A phenylalanine on a strand of the target offers a binder both an aromatic ring to lean on and a backbone to pair with. The target is a transcobalamin-like C-terminal domain-containing protein from Bacilli, and the binder is a nanobody. All structures and outcomes here are computed predictions, with no assay behind them.

Target: MKKWLFLMSASATLVACGTEATETAESINQANDLIEVTINVAVDGETIEDGSITSNVEEDAVLFDVMEASFDVEDEDGFITAINGYEQDEDANKYWLFDLNGEMAPVGAQDLELSDGDVVDFNLEELE

Starting nanobody: QVKLQESGGGLVQPGESLTLSCAVSVRNLKYYKSGWYRQAPGKQREMVASIFPGGSTKYLDSVKGRFTVSRDNTKNTVKLQMNSLKPEDTAIYYCNALPLWSRRHGDYWGQGTQVTVSS

The predicted pose of the binder on its target:
């Protein structure tokens, strides 16, 4: 328990109520304008191992940068060609495509600035 | 925003040829699936020819062997060579491009160019 180790360092820390929570929460909030985003990565509709994450990132973080920070990503000019060793297959017309909040992404990953609560779904799938 | 501009349409006799051209305002057309659709009066728009980012092509069965789609990634142009034209090929032809990042269709379309084959 991360909270546990912190709690055991002071005699009243385990049950301490407003003081430690207020200090920690205020310091974190003052230091960062973080947003929460969810990224799911699948191959042919099946989520890969370690393919679903929820991450706290800076406000207006760019999707491509978040992908590079969160997964083993390969790209050409900002167009993702592999995620965690799953490579595109040009002969089979299979490519890494994504949705933003269940809808068409308006721009590519290198140009997409994220908002709080965004859900991004990547899928390696055949391009019709 | 992606802009597409078709050219090369016109009125021709059966058996003649036309070349359609489409200029695509993107940095690198290699990262788009692109091609040609057509729409005759009273019909739904249909795929005629597509060229995929990796260079493979697909054709509507009725044009296979007569039409050839090609692309020049240096000039960001997509072309449709139309040979042995028939009255049934009469339609407005639309260039399109699909960015490689999107799972859902939100294709960019040109304004279309008319091809009319006399009967």
């Amino acid at each position: 328990m991360k909270k546990w180790l912190f709690l055991m360092s002071a005699s009243a820390t385990l049950v301490a109520c407003g003081t430690e929570a207020t200090e920690t929460a205020e310091s974190i909030n003052q230091a960062n304008d973080l947003i929460e985003v969810t990224i799911n990565v699948a191959v042919d509709g099946e989520t890969i191992e370690d393919g679903s994450i929820t991450s706290n990132v800076e406000e207006d973080a760019v999707l491509f940068d978040v992908m590079e920070a969160s997964f083993d990503v390969e790209d050409e000019d900002g167009f993702i060609t592999a995620i965690n060793g799953y490579e595109q297959d040009e002969d089979a017309n299979k490519y890494w495509l994504f949705d933003l909040n269940g809808e068409m992404a308006p721009v590519g990953a290198q140009d997409l600035e994220l908002s709080d609560g965004d859900v991004v779904d990547f899928n390696l799938e055949e391009l019709e | 925003q992606v802009k597409l501009q078709e050219s090369g349409g016109g009125l021709v006799q059966p058996g003649e040829s036309l070349t359609l051209s489409c200029a695509v305002s993107v940095r690198n057309l290699k990262y788009y699936k692109s091609g040609w659709y057509r729409q005759a009066p009273g019909k739904q728009r249909e795929m005629v020819a597509s060229i995929f980012p990796g260079g493979s092509t697909k054709y509507l069965d009725s044009v296979k062997g007569r039409f050839t789609v090609s692309r020049d990634n240096t000039k960001n142009t997509v072309k449709l060579q139309m040979n042995s034209l028939k009255p049934e090929d009469t339609a407005i032809y639309y260039c399109n491009a699909l960015p490689l990042w999107s799972r859902r269709h939100g294709d960019y379309w040109g304004q279309g160019t008319q091809v009319t084959v006399s009967s």

That phenylalanine is the target's Phe98. Numbering runs sequentially along each chain, without an antibody scheme. Every mutation is made in the template, meaning the best binder so far.

What does Gly54→Leu/Ser56→Val do in CDR2? The mutant scores above the starting design and becomes the template. The old residues hydrogen-bond to target Tyr95 and Asn93, whereas Leu54 rests against target Glu76 and Phe79, and Val56 against Glu90. Covering a ring and the carbon stems of glutamates may be worth more than the lost bonds.

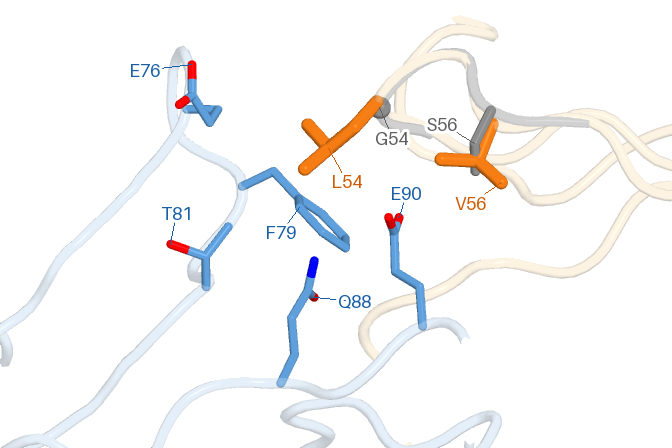
Gly54→Leu/Ser56→Val, with old side chains in gray, new ones in orange, and target residues including Glu76, Phe79 and Glu90 in blue. Only one of the repeated predictions is pictured each time, with dashes for its possible hydrogen bonds; only those that persist from model to model count as bonds in the text.

How does Leu100→Ile/Arg103→Phe/Tyr108→Trp fare in CDR3? It scores far below the template, with no reliable model of the complex. In the template, Leu100 lies among target Phe79, Tyr95 and Leu127, Arg103 forms salt bridges with target Asp99 and Glu125, and Tyr108 only grazes the target. The first two positions are the likelier causes.

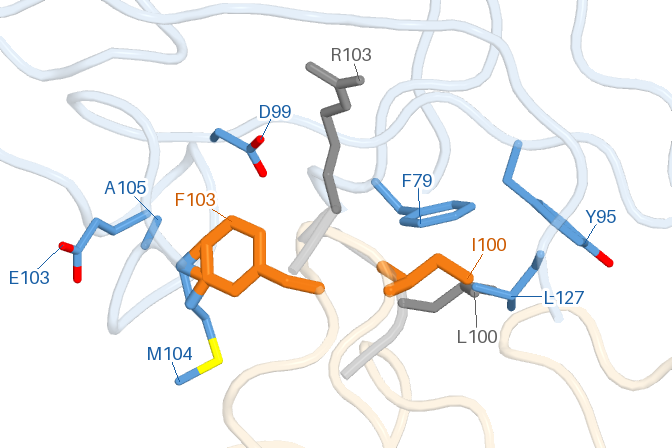
Leu100→Ile/Arg103→Phe with target Phe79, Tyr95, Asp99 and Leu127.

What comes of Phe52→Ala/Trp101→Val/Gly106→Glu? This mutant scores above the template and replaces it. In CDR2, position 52 trades contact with target Tyr95 for Glu90. In CDR3, Val101 gives up tryptophan's hydrogen bonds to the target backbone at Ala105 and Val107 but keeps the backbone pairing with Phe98, while binder Glu106 makes no lasting contact. The two large rings seem dispensable, though no single mutation can be credited.

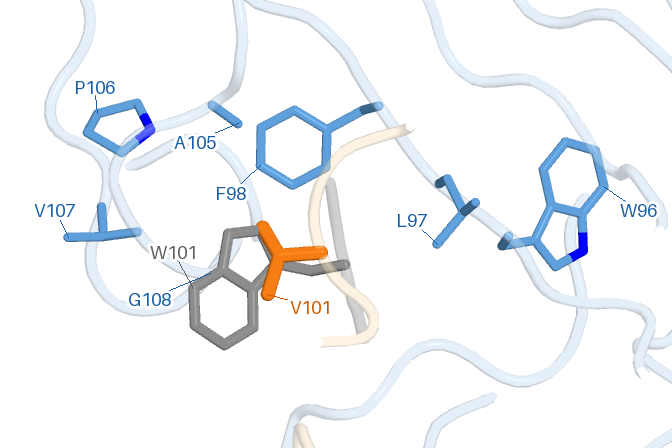
Trp101→Val beside target Phe98, Ala105, Val107 and Gly108.

Where does the CDR3 pair Leu100→Val/Ser102→Arg land? It scores far below the template. Val100 still touches target Phe79 and Tyr95. Arg102 reaches target Phe98 and Val107, but loses serine's hydrogen bond to Asp99 and its contact with Met104. Arginine may be too long here, or valine too short to fill leucine's space.

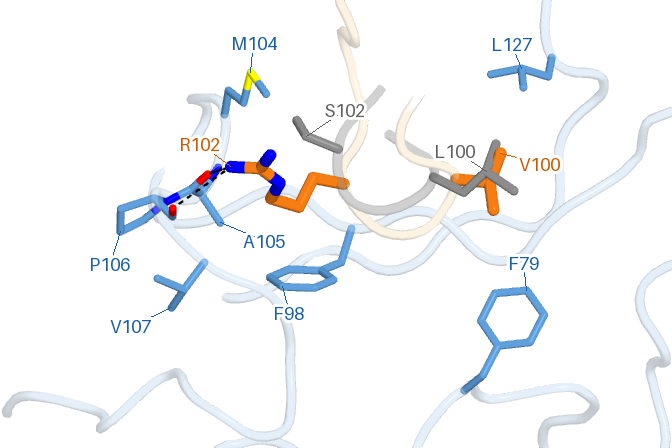
Leu100→Val/Ser102→Arg near target Phe79, Phe98 and Met104.

What about Arg27→Ser/Leu54→Ser, in CDR1 and CDR2? The pair scores far below the template and cannot be placed on the target with confidence. Serine can reproduce neither Arg27's salt bridge to target Asp111 nor Leu54's hydrophobic cover over target Glu76, Phe79 and Glu90. Either loss could be responsible.

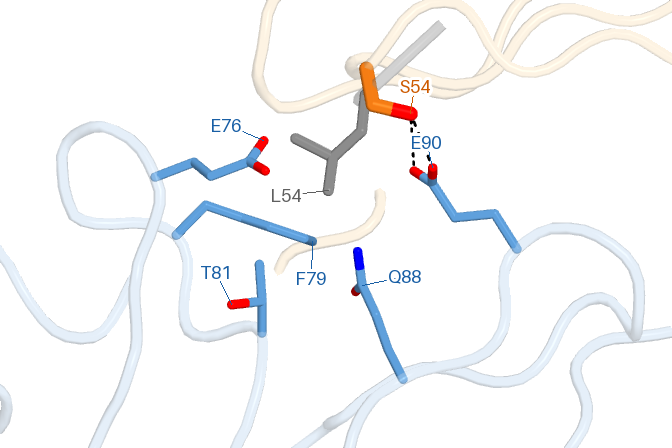
Leu54→Ser with target Glu76, Phe79 and Glu90.

How does Ser34→Met/Pro99→Glu/Arg104→His compare? It scores above the template, and all three mutations carry forward. In CDR3, His104 replaces arginine's salt bridge to target Asp99 with a hydrogen bond and adds contact with Met104. Binder Leu98 and His105 now meet target Leu127, suggesting a closer-fitting loop. Binder positions 34 (CDR1) and 99 (CDR3) have no stable contact before or after, so any effect of theirs is probably indirect.

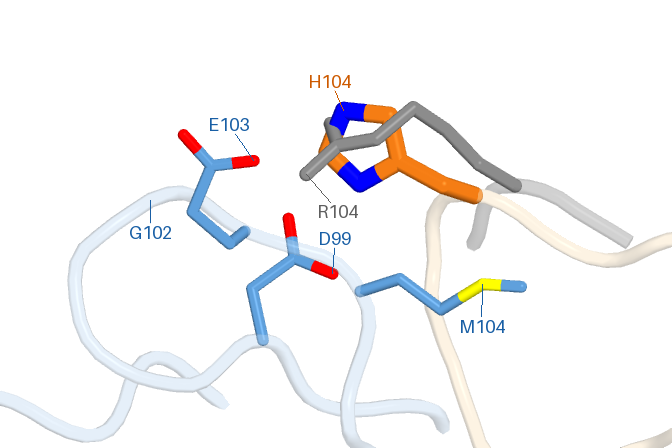
Arg104→His beside target Asp99, Glu103 and Met104.

What happens with Arg103→Tyr/His105→Val in CDR3? The mutant scores below the template. Tyr103 still lies along target Leu97, Asp99 and Asn123, but lacks arginine's backbone pairing with Phe98 and its salt bridge to Glu125. Val105 keeps the contact with target Leu127, while binder Leu98 loses it. The loop may sit less well along the strand.

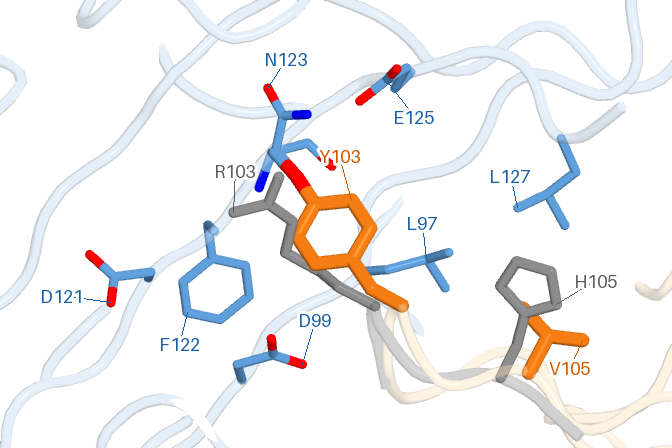
Arg103→Tyr/His105→Val with target Leu97, Asn123, Glu125 and Leu127.

What is the effect of Leu54→Ile/Ser102→Leu? It scores far below the template, and no dependable pose emerges. Isoleucine branches nearer the backbone, which could disturb how CDR2 meets target Phe79 and Glu90. In CDR3, leucine may crowd the spot where serine fits against target Met104 and Ala105.

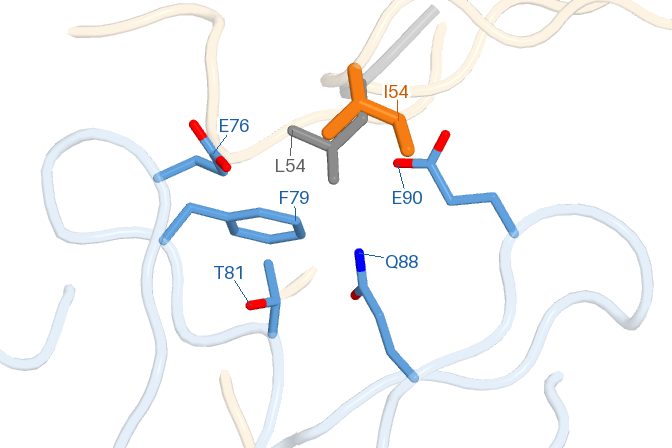
Leu54→Ile near target Glu76, Phe79 and Glu90.

How does CDR3 respond to Leu100→Phe/Arg103→Gly? This mutant scores far below the template, its placement uncertain. Phenylalanine may be too bulky for leucine's place against target Phe79 and Tyr95. Glycine removes the side chain lying along target Leu97 and Asn123, and may also loosen the loop.

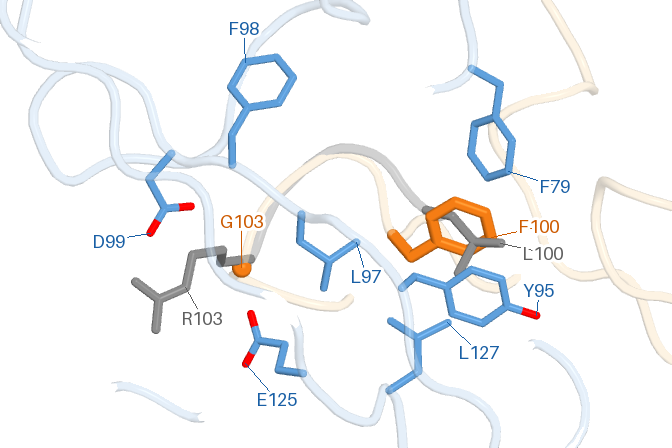
Leu100→Phe/Arg103→Gly with target Phe79, Tyr95, Leu97 and Glu125.

And Lys30→Ile/Val101→Ile? The pair scores above the template and is kept. In CDR1, position 30 exchanges polar bonds to target Asp77 and Gln110 for contact with Phe79, while binder Asn28 picks up a hydrogen bond to Asp77. Ile101 keeps valine's contacts with target Phe98 and Gly108 and also reaches Val107. Added hydrophobic contact at either position plausibly explains the gain.

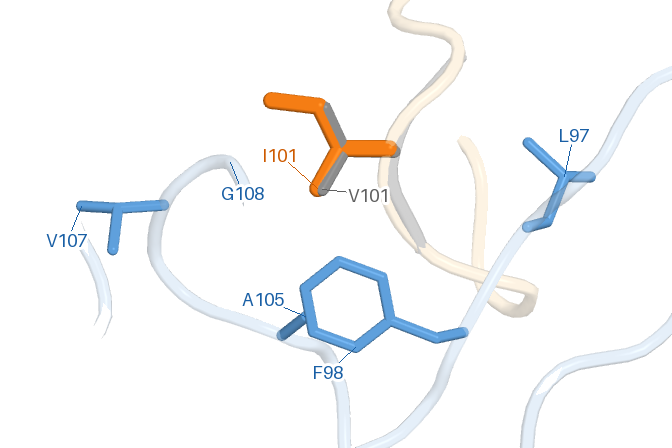
Val101→Ile beside target Phe98, Val107 and Gly108.

What follows from Ile101→Tyr/His104→Gly in CDR3? It scores below the template. Tyr101 retains the backbone bond to target Phe98, but its side chain leaves that residue and lies along the loop from Ala105 to Gly108. Gly104 hardly reaches the target, and binder positions 102 and 104 both lose hydrogen bonds to target Asp99. Either the shifted side chain or the lost bonds could account for the drop.

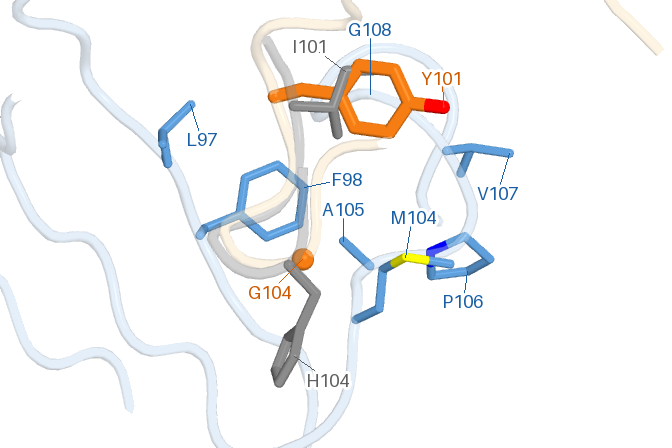
Ile101→Tyr/His104→Gly with target Phe98, Met104 and Val107.

Where does Arg27→Gln/Ile101→Thr/Ser102→Asp stand? This combination scores below the template. Gln27 lacks the salt bridge to target Asp111, and Thr101 no longer presses against target Phe98 and Val107. Asp102 puts a negative charge beside target Asp99, where serine offers a hydrogen bond. Each is a plausible cost.

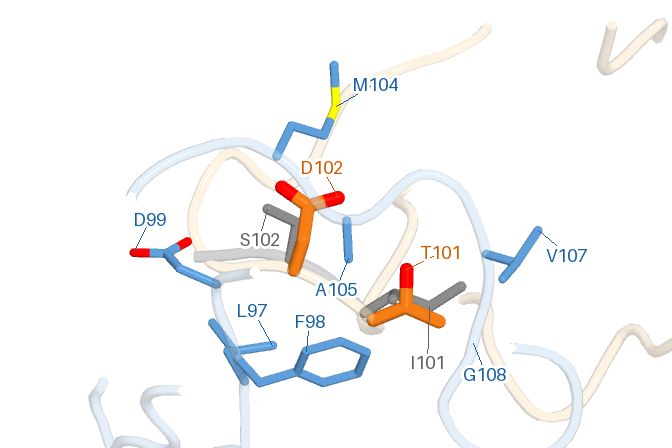
Ile101→Thr/Ser102→Asp near target Phe98, Asp99 and Val107.

What does Ala52→Val/Ser102→Asn bring? The mutant scores far below the template. Val52 touches target Glu90 as alanine does, but binder Val56 loses its backbone bond to that residue. Asn102 gives up the hydrogen bond to target Asp99 and the close fit against Ala105. Both spots may be short of room, although these modest changes do not fully explain so large a drop.

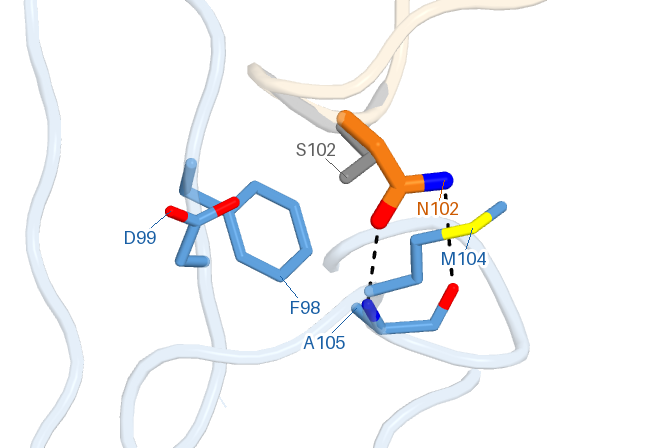
Ser102→Asn with target Asp99, Met104 and Ala105.

How does Gly55→Glu/Arg103→Glu turn out? It scores about level with the template, which stays. Position 55 in CDR2 only brushes target Glu90 either way. Binder Glu103 loses the Phe98 pairing and faces like charges on target Asp99 and Glu125, yet keeps the contact with Leu97 and the backbone bond to Asp99. Binder Arg27 also loses its salt bridge. The contacts leave this tolerance unexplained, but it suggests that neither arginine's salt bridge is essential.

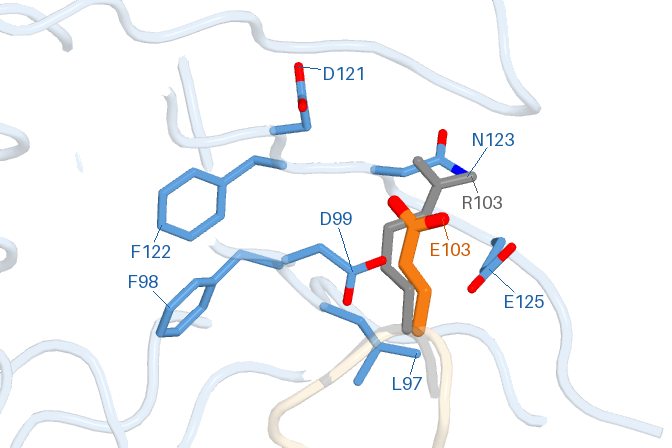
Arg103→Glu beside target Leu97, Asp99 and Glu125.

What does CDR2 make of Pro53→Leu/Leu54→Tyr? The pair scores far below the template and yields no trustworthy pose. Pro53 sits against target Phe79 and Tyr95, and its rigid ring may position Leu54 against target Glu76 and Glu90. Two larger side chains could upset that arrangement.

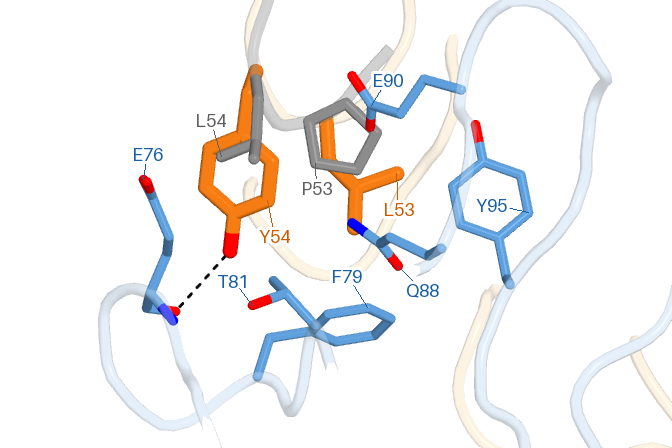
Pro53→Leu/Leu54→Tyr with target Glu76, Phe79, Glu90 and Tyr95.

The best design overall carries Lys30→Ile/Ser34→Met/Phe52→Ala/Gly54→Leu/Ser56→Val/Pro99→Glu/Trp101→Ile/Arg104→His/Gly106→Glu. It scores far above the starting nanobody, and its interface is predicted with confidence.

Final nanobody: QVKLQESGGGLVQPGESLTLSCAVSVRNLIYYKMGWYRQAPGKQREMVASIAPLGVTKYLDSVKGRFTVSRDNTKNTVKLQMNSLKPEDTAIYYCNALELISRHHEDYWGQGTQVTVSS

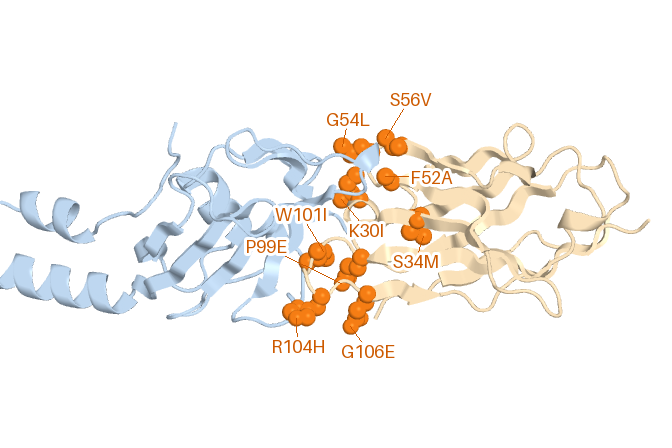
The final complex, with the target in pale blue, the binder in pale orange and side chains that differ from the start as orange spheres.

The predictions favor a CDR3 that pairs its backbone with target Phe98 through binder positions 101 and 103. They prefer a medium aliphatic side chain such as isoleucine at 101, leucine at 100 against target Phe79 and Tyr95, and a small serine at 102 beside target Asp99 and Ala105. Histidine suits 104, where it meets target Asp99 and Met104. Arginine serves at 103, though its positive charge appears negotiable.

In the other loops, the predictions favor compact hydrophobic side chains: binder Ile30 and Pro53 on target Phe79, and binder Ala52, Leu54 and Val56 around target Glu90. They argue against adding aromatic bulk at binder positions 54, 100, 101 or 103, and against enlarging or charging 102. Every mutant that replaces binder Leu54, Leu100 or Ser102 scores below its template, usually far below, so these are the residues to preserve first. Because no mutation is tested alone, each of these preferences is an inference from combinations.